# Changing a nanobody's interface with a DUF2750 protein

The target was a DUF2750 domain-containing protein from Succinivibrionaceae.

Target sequence: MYELTDKEHDAVLQLNDEYREAHFKQKAQSQQGLYILLGEEGPFMLSDLEEDENQEKSTVLPVWCHEKYAQDYAEMNNLSDVKPQFITAKAWNEYWVKALEEAKVLLGFMPFNDSFNVGDTRSLIINCNNN

Starting nanobody, numbered sequentially rather than by an antibody scheme: QVQLQESGGGLVQAGGSLRLSCAASGSGGNFFTIGWYRQAPGKLRELVAAIIGRDNTLYADSVKGRFTISRDNAKNTVYLQMNSLKAEDTAVYYCNAVDATDEFMFRYWGQGTQVTVSS

A model of the two together, with the target as the first chain:
């Protein structure tokens, strides 16, 4: 929940996957939360293994540090039935991590142009400032 | 706030089929997950199949290729088609949903439906 200037927005989208992930993690920590895309049928998620019917599929929850990046992704991918949803660090740590682990869902950090780093849910640790 | 009602359990011979239904009411369906767990006597409850978010699916290895989970959003109902049933599939089957309408991820369980597979 910070103000995003056009200059910062454009600069972040020039970063490679590793630097976008690092930028995401810094902002998520400082703002105590993150964004997902949420629709009427639940959170938007990616499936990276459609042709692999007999092997484990990987389900990926894309995450963003600002609603503008999430909205950009939705627009670029013609997702008209979702909107950015903020998740507090407290709720992330207490509820989302466990649910994602149980469902074997991975994280996709700041997707842009169909490219992003993937990590497990434990690769994102947000320390709460007021336990 | 969310109520889950299972149906379709029963007694079936090995090699047979059953279709379980789970009707959801109350929340309107912003689920992180909705699906099926099962518990046999003396065993831990285990995931069978789930729909994750909009249309991603997860299956336990023991049921892959035999069970299919699906959803009818108009009826707010989730189905588990169980084919090629084996004695080890005998269990109480529970519908489970994790609600993502807000950030709290509330968990809801049905009361369960018995599936018994005779040899």
């Amino acid at each position: 929940m910070y103000e995003l200037t056009d200059k910062e927005h454009d600069a972040v989208l020039q970063l490679n996957d590793e630097y976008r992930e690092a930028h995401f993690k810094q902002k998520a920590q400082s703002q105590q939360g993150l964004y997902i895309l949420l629709g009427e049928e639940g959170p938007f998620m990616l499936s990276d293994l459609e042709e692999d019917e007999n092997q484990e599929k990987s389900t990926v929850l894309p995450v963003w540090c600002h609603e503008k990046y999430a909205q950009d992704y939705a627009e670029m991918n013609n997702l008209s039935d979702v909107k950015p949803q903020f998740i507090t660090a407290k709720a992330w740590n207490e509820y989302w991590v466990k649910a994602l682990e149980e469902a074997k869902v991975l994280l996709g950090f700041m997707p842009f142009n169909d490219s992003f780093n993937v990590g497990d849910t434990r690769s994102l640790i947000i320390n709460c400032n007021n336990n | 706030q969310v109520q889950l009602q299972e149906s379709g359990g029963g007694l079936v011979q090995a090699g047979g089929s059953l279709r379980l239904s789970c009707a959801a009411s109350g929340s309107g369906g912003n689920f992180f997950t909705i699906g099926w767990y099962r518990q046999a006597p003396g065993k831990l409850r285990e995931l069978v199949a789930a729909i994750i978010g909009r249309d991603n699916t997860l299956y336990a290895d023991s049921v892959k290729g035999r069970f299919t989970i699906s959803r009818d959003n108009a009826k707010n109902t989730v189905y588990l088609q169980m084919n090629s049933l084996k004695a080890e599939d005998t269990a109480v089957y529970y519908c489970n949903a994790v609600d993502a309408t807000d950030e709290f991820m509330f968990r809801y369980w049905g009361q369960g439906t018995q599936v018994t597979v005779s040899s």

Every structure and every verdict on binding here came from computational prediction, not from measurement.

## The CDR1 loop

The modeled complex suggested that Gly29Phe with Phe32Leu loosened binding relative to the starting design. The binder's Phe32 had rested against target Met45, Ala99, Leu100 and Ala103. Leucine stayed in that hydrophobic patch but traded Ala103 for Pro43, while the new Phe29 found no lasting partner. The smaller leucine may have filled the patch less well, although the two changes were not separated.

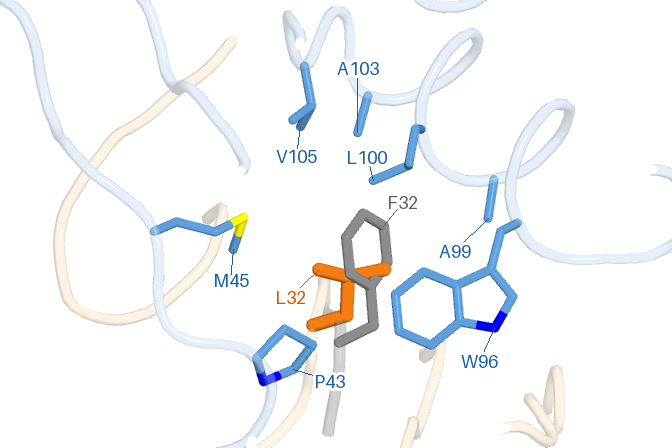
Phe32Leu near target Met45, Ala99 and Leu100, with the old side chain gray, the new one orange and target residues blue. Each close-up shows one of several predicted models, with close polar atoms joined by dashes; the text goes by what most predictions agree on, which may be fewer bonds.

Carrying Asn30Asp, Phe31Leu and Arg107Lys, the nanobody was predicted to be a far weaker binder than the starting design. Its Asn30 had hydrogen-bonded to the backbone of target Gly39, Phe31 had only grazed the surface, and Arg107 had formed a salt bridge with target Glu102. The variant could not be placed reliably, so no new contacts explained the loss.

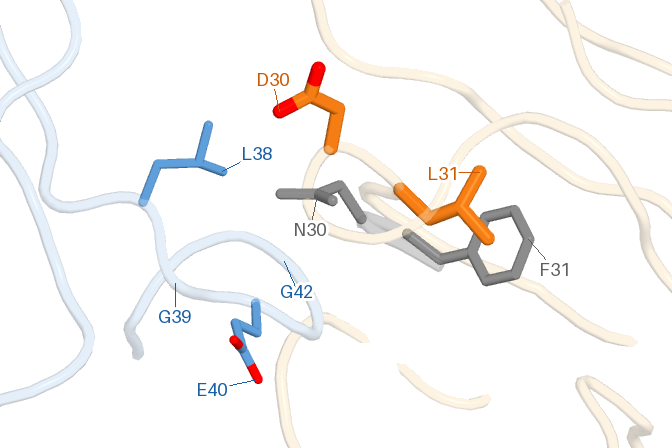
Asn30Asp and Phe31Leu beside target Leu38, Gly39, Glu40 and Gly42.

## CDR3 and the target helix

The Met105Leu variant's predicted binding outperformed that of the starting design, and it became the best design so far. Like methionine, leucine lay against Tyr95 and Trp96 on a target helix. Elsewhere, binder Lys64 gained a salt bridge to target Glu56. A branched, less flexible side chain may have suited the aromatic surface better.

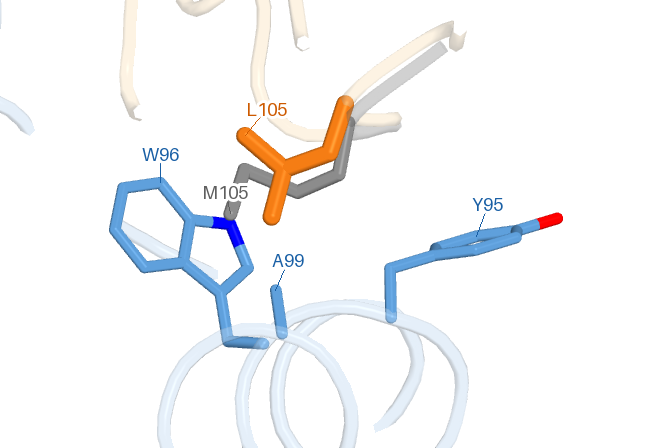
Met105Leu beside target Tyr95, Trp96 and Ala99.

Applied to the best design so far, Ala100Tyr with Glu103Asp strongly disfavored predicted binding. Tyrosine kept alanine's contact with target Pro43 and also reached Leu38 and Gly42. Aspartate retained glutamate's hydrogen bonds to target Thr88 and Trp96, while binder Arg54 lost a salt bridge to target Glu41. The shorter acid may have held its bonds under strain, but the contacts did not clearly account for so large a drop.

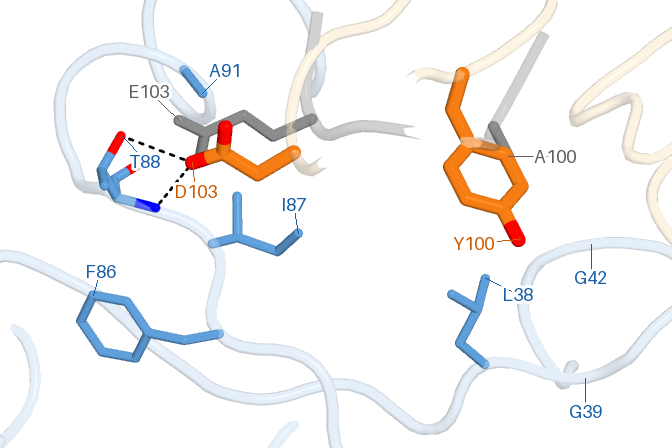
Glu103Asp and Ala100Tyr with target Leu38, Gly42, Ile87, Thr88 and Ala91.

When Phe104Gly was assessed, the binder underperformed the best design so far in predicted binding. Removing the ring ended its contact with target Tyr95, and the binder's neighboring Glu103 lost its hydrogen bonds to target Thr88. Glycine probably left this part of CDR3 too mobile to hold the glutamate in place.

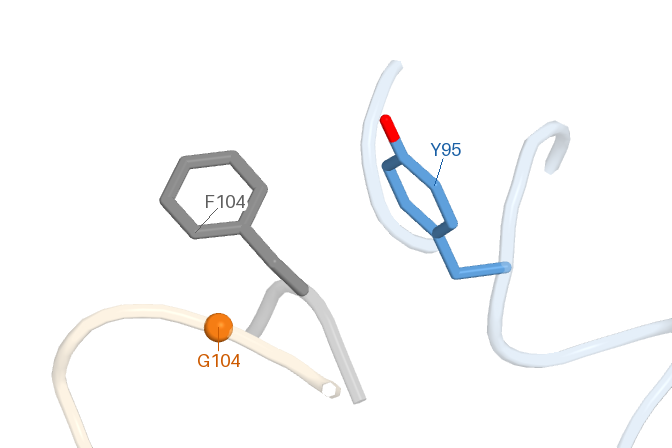
Phe104Gly next to target Tyr95.

## The hydrophobic patch and its rim

The modeled complex suggested that Phe31Tyr, Asn56Gly and Phe104Lys together tightened binding, and all three joined the best design so far. Binder position 31 remained peripheral, and glycine gave up asparagine's hydrogen bond to target Ser47. Lysine kept the contact with target Tyr95, plausibly through its long hydrocarbon stem. Binder Asn30 also reached target Leu38, but the contacts offered no clear cause for the gain.

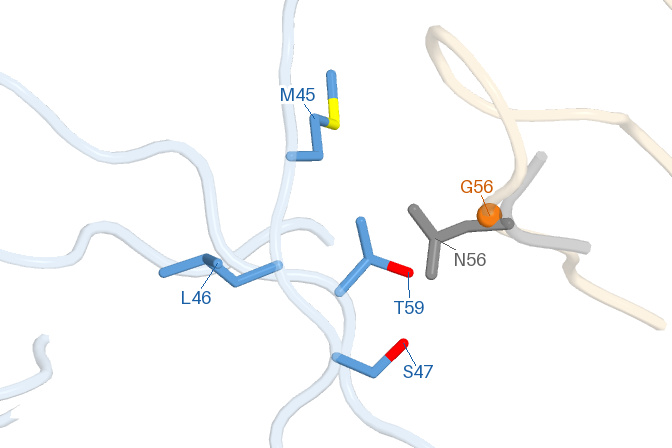
Asn56Gly near target Met45, Leu46, Ser47 and Thr59.

Carrying Gly29Lys, Phe32Arg and Leu58Phe, the nanobody was expected to bind far more weakly than the best design so far. Its Phe32 had nestled among target Met45, Trp96, Ala99 and Leu100, and its Leu58 had touched target Ala103 and Lys104. No dependable arrangement emerged for the variant. Burying arginine's charge in the hydrophobic patch was a plausible cause, though the other changes could have contributed.

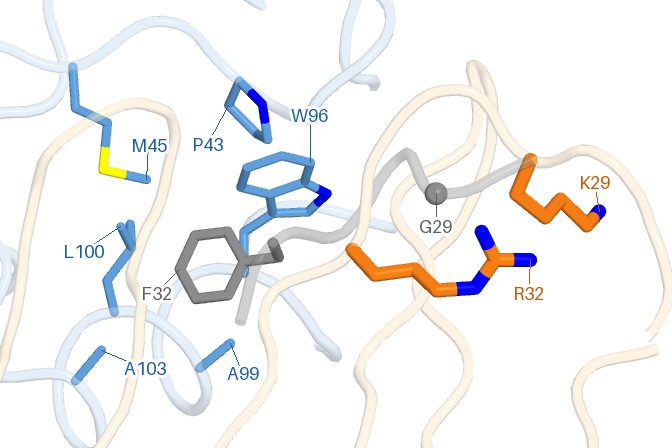
Phe32Arg and Gly29Lys, laid onto the earlier design's pose, near target Met45, Trp96, Ala99 and Leu100.

The predicted binding of the variant with Phe32Arg and Gly56Ala fell far below that of the best design so far. Again, its position on the target was uncertain. Binder Gly56 had only brushed target Thr59, so suspicion fell mainly on the recurring arginine, whose charge would be costly to remove from water.

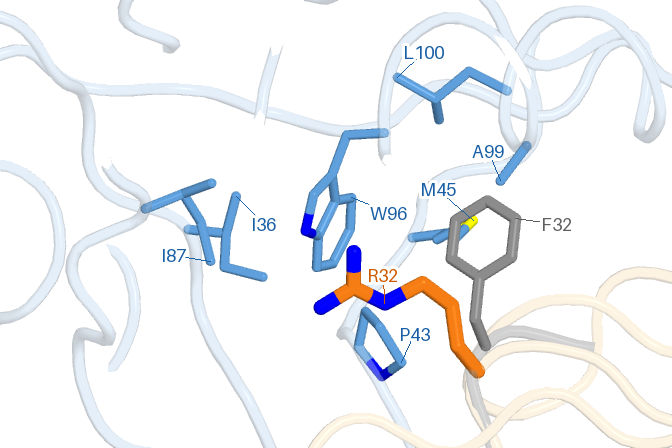
Phe32Arg, superimposed on the earlier design's pose, among target Ile36, Met45, Ile87, Trp96 and Leu100.

Applied to the best design so far, Gly53Glu strongly disfavored computed binding. This CDR2 glycine had sat lightly against target Glu41, Pro43 and Met45. Glutamate pressed onto the latter two, and binder Asn73 lost its hydrogen bond to target Glu41, while binder Phe32 parted from target Trp96. The added bulk, with a negative charge near Glu41, probably disturbed a close fit.

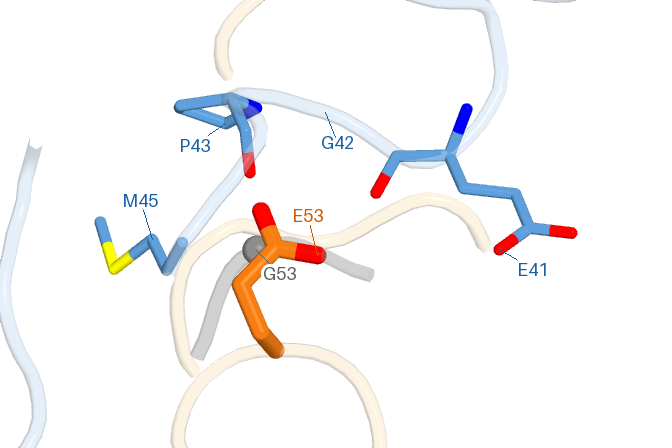
Gly53Glu beside target Glu41, Gly42, Pro43 and Met45.

Assessed with Gly56Phe and Arg107Glu, the binder was predicted to underperform the best design so far. The new ring spread across target Met45, Leu46, Ser47 and Thr59. However, the salt bridge from binder position 107 to target Glu102 gave way to closely spaced negative charges. That repulsion may have outweighed any benefit of the extra packing.

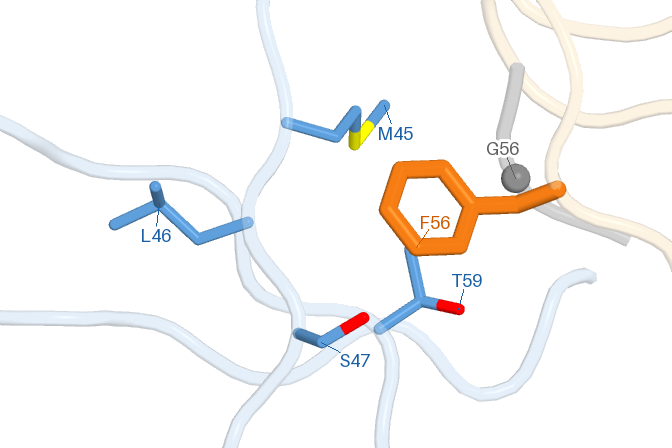
Gly56Phe with target Met45, Leu46, Ser47 and Thr59.

The modeled complex suggested that Gly29Asp with Phe32Tyr greatly loosened binding relative to the best design so far. Aspartate lay near the target's acidic Glu40 and Glu41, and binder Asn30 lost its hydrogen bond to the backbone of target Gly39. Tyrosine stayed in the patch but exchanged target Trp96 for Pro43. Charge repulsion, a hydroxyl in nonpolar surroundings, or both could have been responsible.

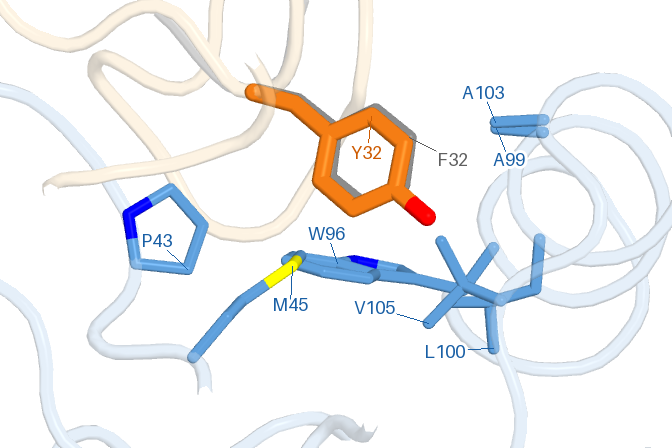
Phe32Tyr among target Pro43, Met45, Trp96, Ala99 and Leu100.

## Polar contacts and loop shape in CDR1 and CDR3

Carrying Lys104Pro, the nanobody was predicted to be a much weaker binder than the best design so far. Proline still touched target Tyr95, but binder Glu103 lost its hydrogen bonds and packing with target Thr88. Glycine at this position had broken the same bonds, suggesting that either loosening or constraining the backbone here displaced the glutamate.

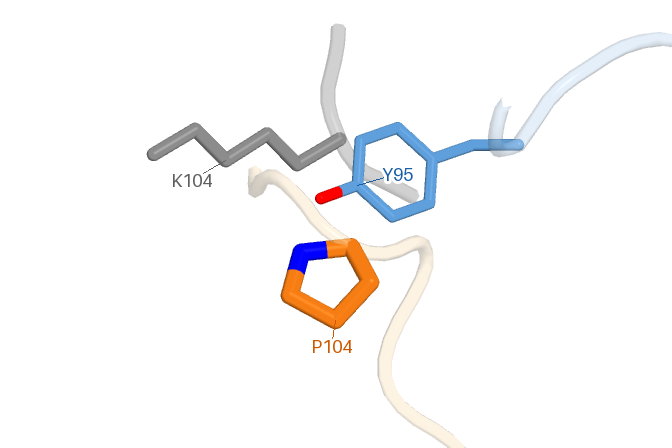
Lys104Pro next to target Tyr95.

The computed binding of the variant with Asn30Asp and Arg107Ser paralleled that of the best design so far, and neither change was kept. Asparagine's hydrogen bonds to the backbone of target Gly39 and Gly42 were replaced by a backbone-to-backbone bond with target Glu40. Serine abandoned the salt bridge to target Glu102. That bridge therefore seemed dispensable, although new packing elsewhere may have compensated.

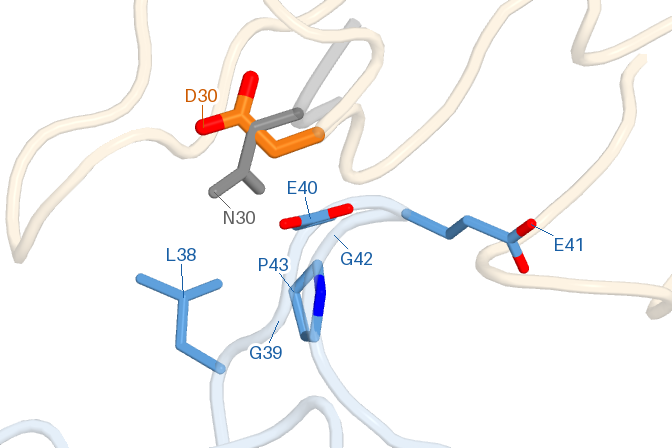
Asn30Asp along the target stretch from Leu38 to Pro43.

Applied to the best design so far, Phe32Ile with Leu105Pro heavily disfavored modeled binding. Isoleucine kept target Trp96 and Ala99 but no longer reached Met45 or Leu100. Proline preserved leucine's contacts with target Tyr95 and Trp96, yet binder Glu103 lost its bond to the backbone of target Thr88. An underfilled patch and a distorted CDR3 were both plausible causes.

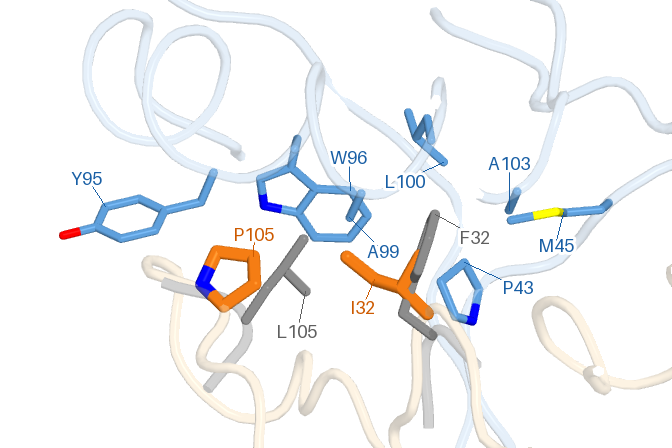
Phe32Ile and Leu105Pro with target Met45, Tyr95, Trp96, Ala99 and Leu100.

## CDR2 and the surface around target Leu38

When Arg54Leu and Leu58Ala were assessed together, the binder's predicted affinity trailed that of the best design so far. Position 54 lost its backbone hydrogen bond with target Pro43 and leaned instead on target Glu41, which lost its bond to binder Asn73. Alanine surrendered most of leucine's contact with target Ala103 and Lys104. Either change may have weakened the hold of CDR2.

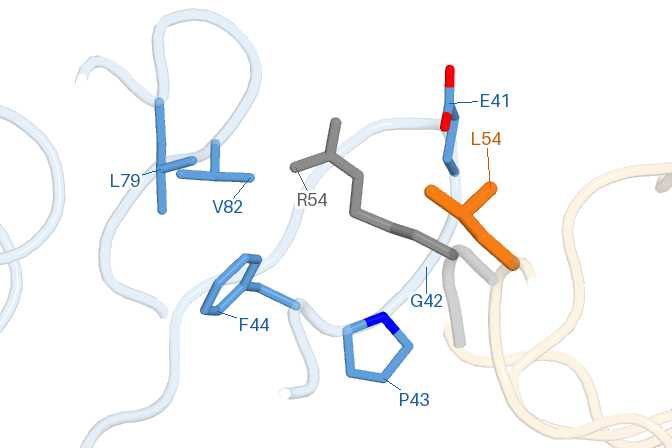
Arg54Leu near target Glu41, Pro43, Phe44 and Val82.

The modeled complex suggested that Leu58Tyr with Ala100Tyr tightened binding relative to the best design so far, and both were carried forward. Binder Tyr58 kept target Lys104 while releasing Ala103, and binder Tyr100 reached target Leu38 and Trp96 where alanine had touched Pro43. The backbone of binder Thr57 also gained a hydrogen bond to target Thr59. Neither tyrosine could be credited alone, but the result suggested that the earlier loss with Ala100Tyr owed more to Glu103Asp or to the different surrounding sequence.

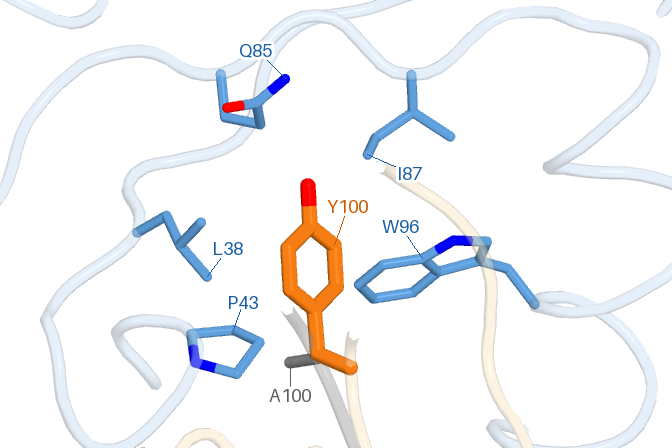
Ala100Tyr among target Leu38, Pro43, Gln85, Ile87 and Trp96.

Carrying Thr33Val, Thr57Arg and Tyr100Ala, the nanobody was expected to bind far more weakly than the best design so far. Position 33 still only skimmed target Ala103, while position 57 lost its backbone hydrogen bond to target Thr59. Alanine withdrew from target Leu38 and Trp96 to Pro43. The loss was consistent with a useful role for binder Tyr100, Thr57 or both.

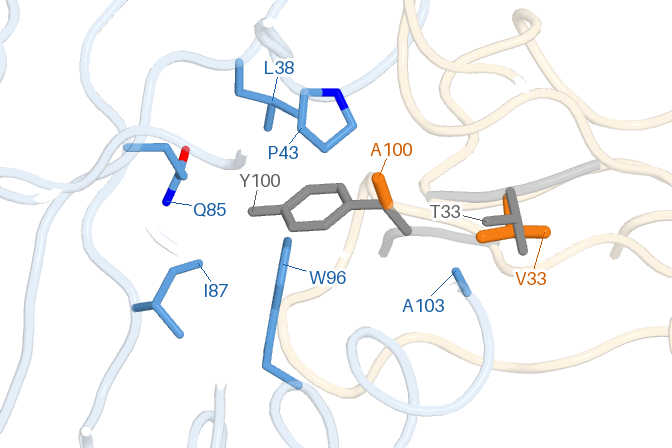
Tyr100Ala and Thr33Val with target Leu38, Pro43, Trp96 and Ala103.

## The whole interface

The best design overall carried Phe31Tyr, Asn56Gly, Leu58Tyr, Ala100Tyr, Phe104Lys and Met105Leu. It was predicted to bind far better than the starting nanobody, and its interface was modeled with confidence.

Final sequence: QVQLQESGGGLVQAGGSLRLSCAASGSGGNYFTIGWYRQAPGKLRELVAAIIGRDGTYYADSVKGRFTISRDNAKNTVYLQMNSLKAEDTAVYYCNAVDYTDEKLFRYWGQGTQVTVSS

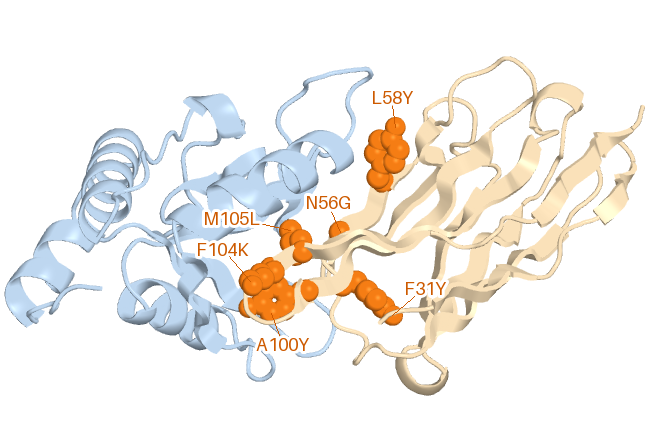
The final complex, with the target pale blue, the binder pale orange and the side chains that differ from the start as orange spheres.

The predictions favored phenylalanine at binder position 32, seated among target Met45, Trp96, Ala99 and Leu100. Every variant with a smaller, more polar or charged residue there fared worse, although each also carried other changes.

In CDR3, they favored Leu105 against target Tyr95 and Trp96, the only improvement traced to a single change. They also favored binder Glu103 hydrogen-bonded to target Thr88, with a neighbor such as lysine or phenylalanine at 104 lying on target Tyr95. Tyrosines at binder positions 58 and 100 were favored as a pair, and the final model held CDR2 through backbone hydrogen bonds from Arg54 and Thr57.

The predictions argued against glycine or proline at binder position 104 and against glutamate in place of Gly53. With less certainty, they discouraged proline at 105, shortening Glu103, trimming position 58 to alanine, and placing acids at 29 or 107, where they faced the target's own glutamates.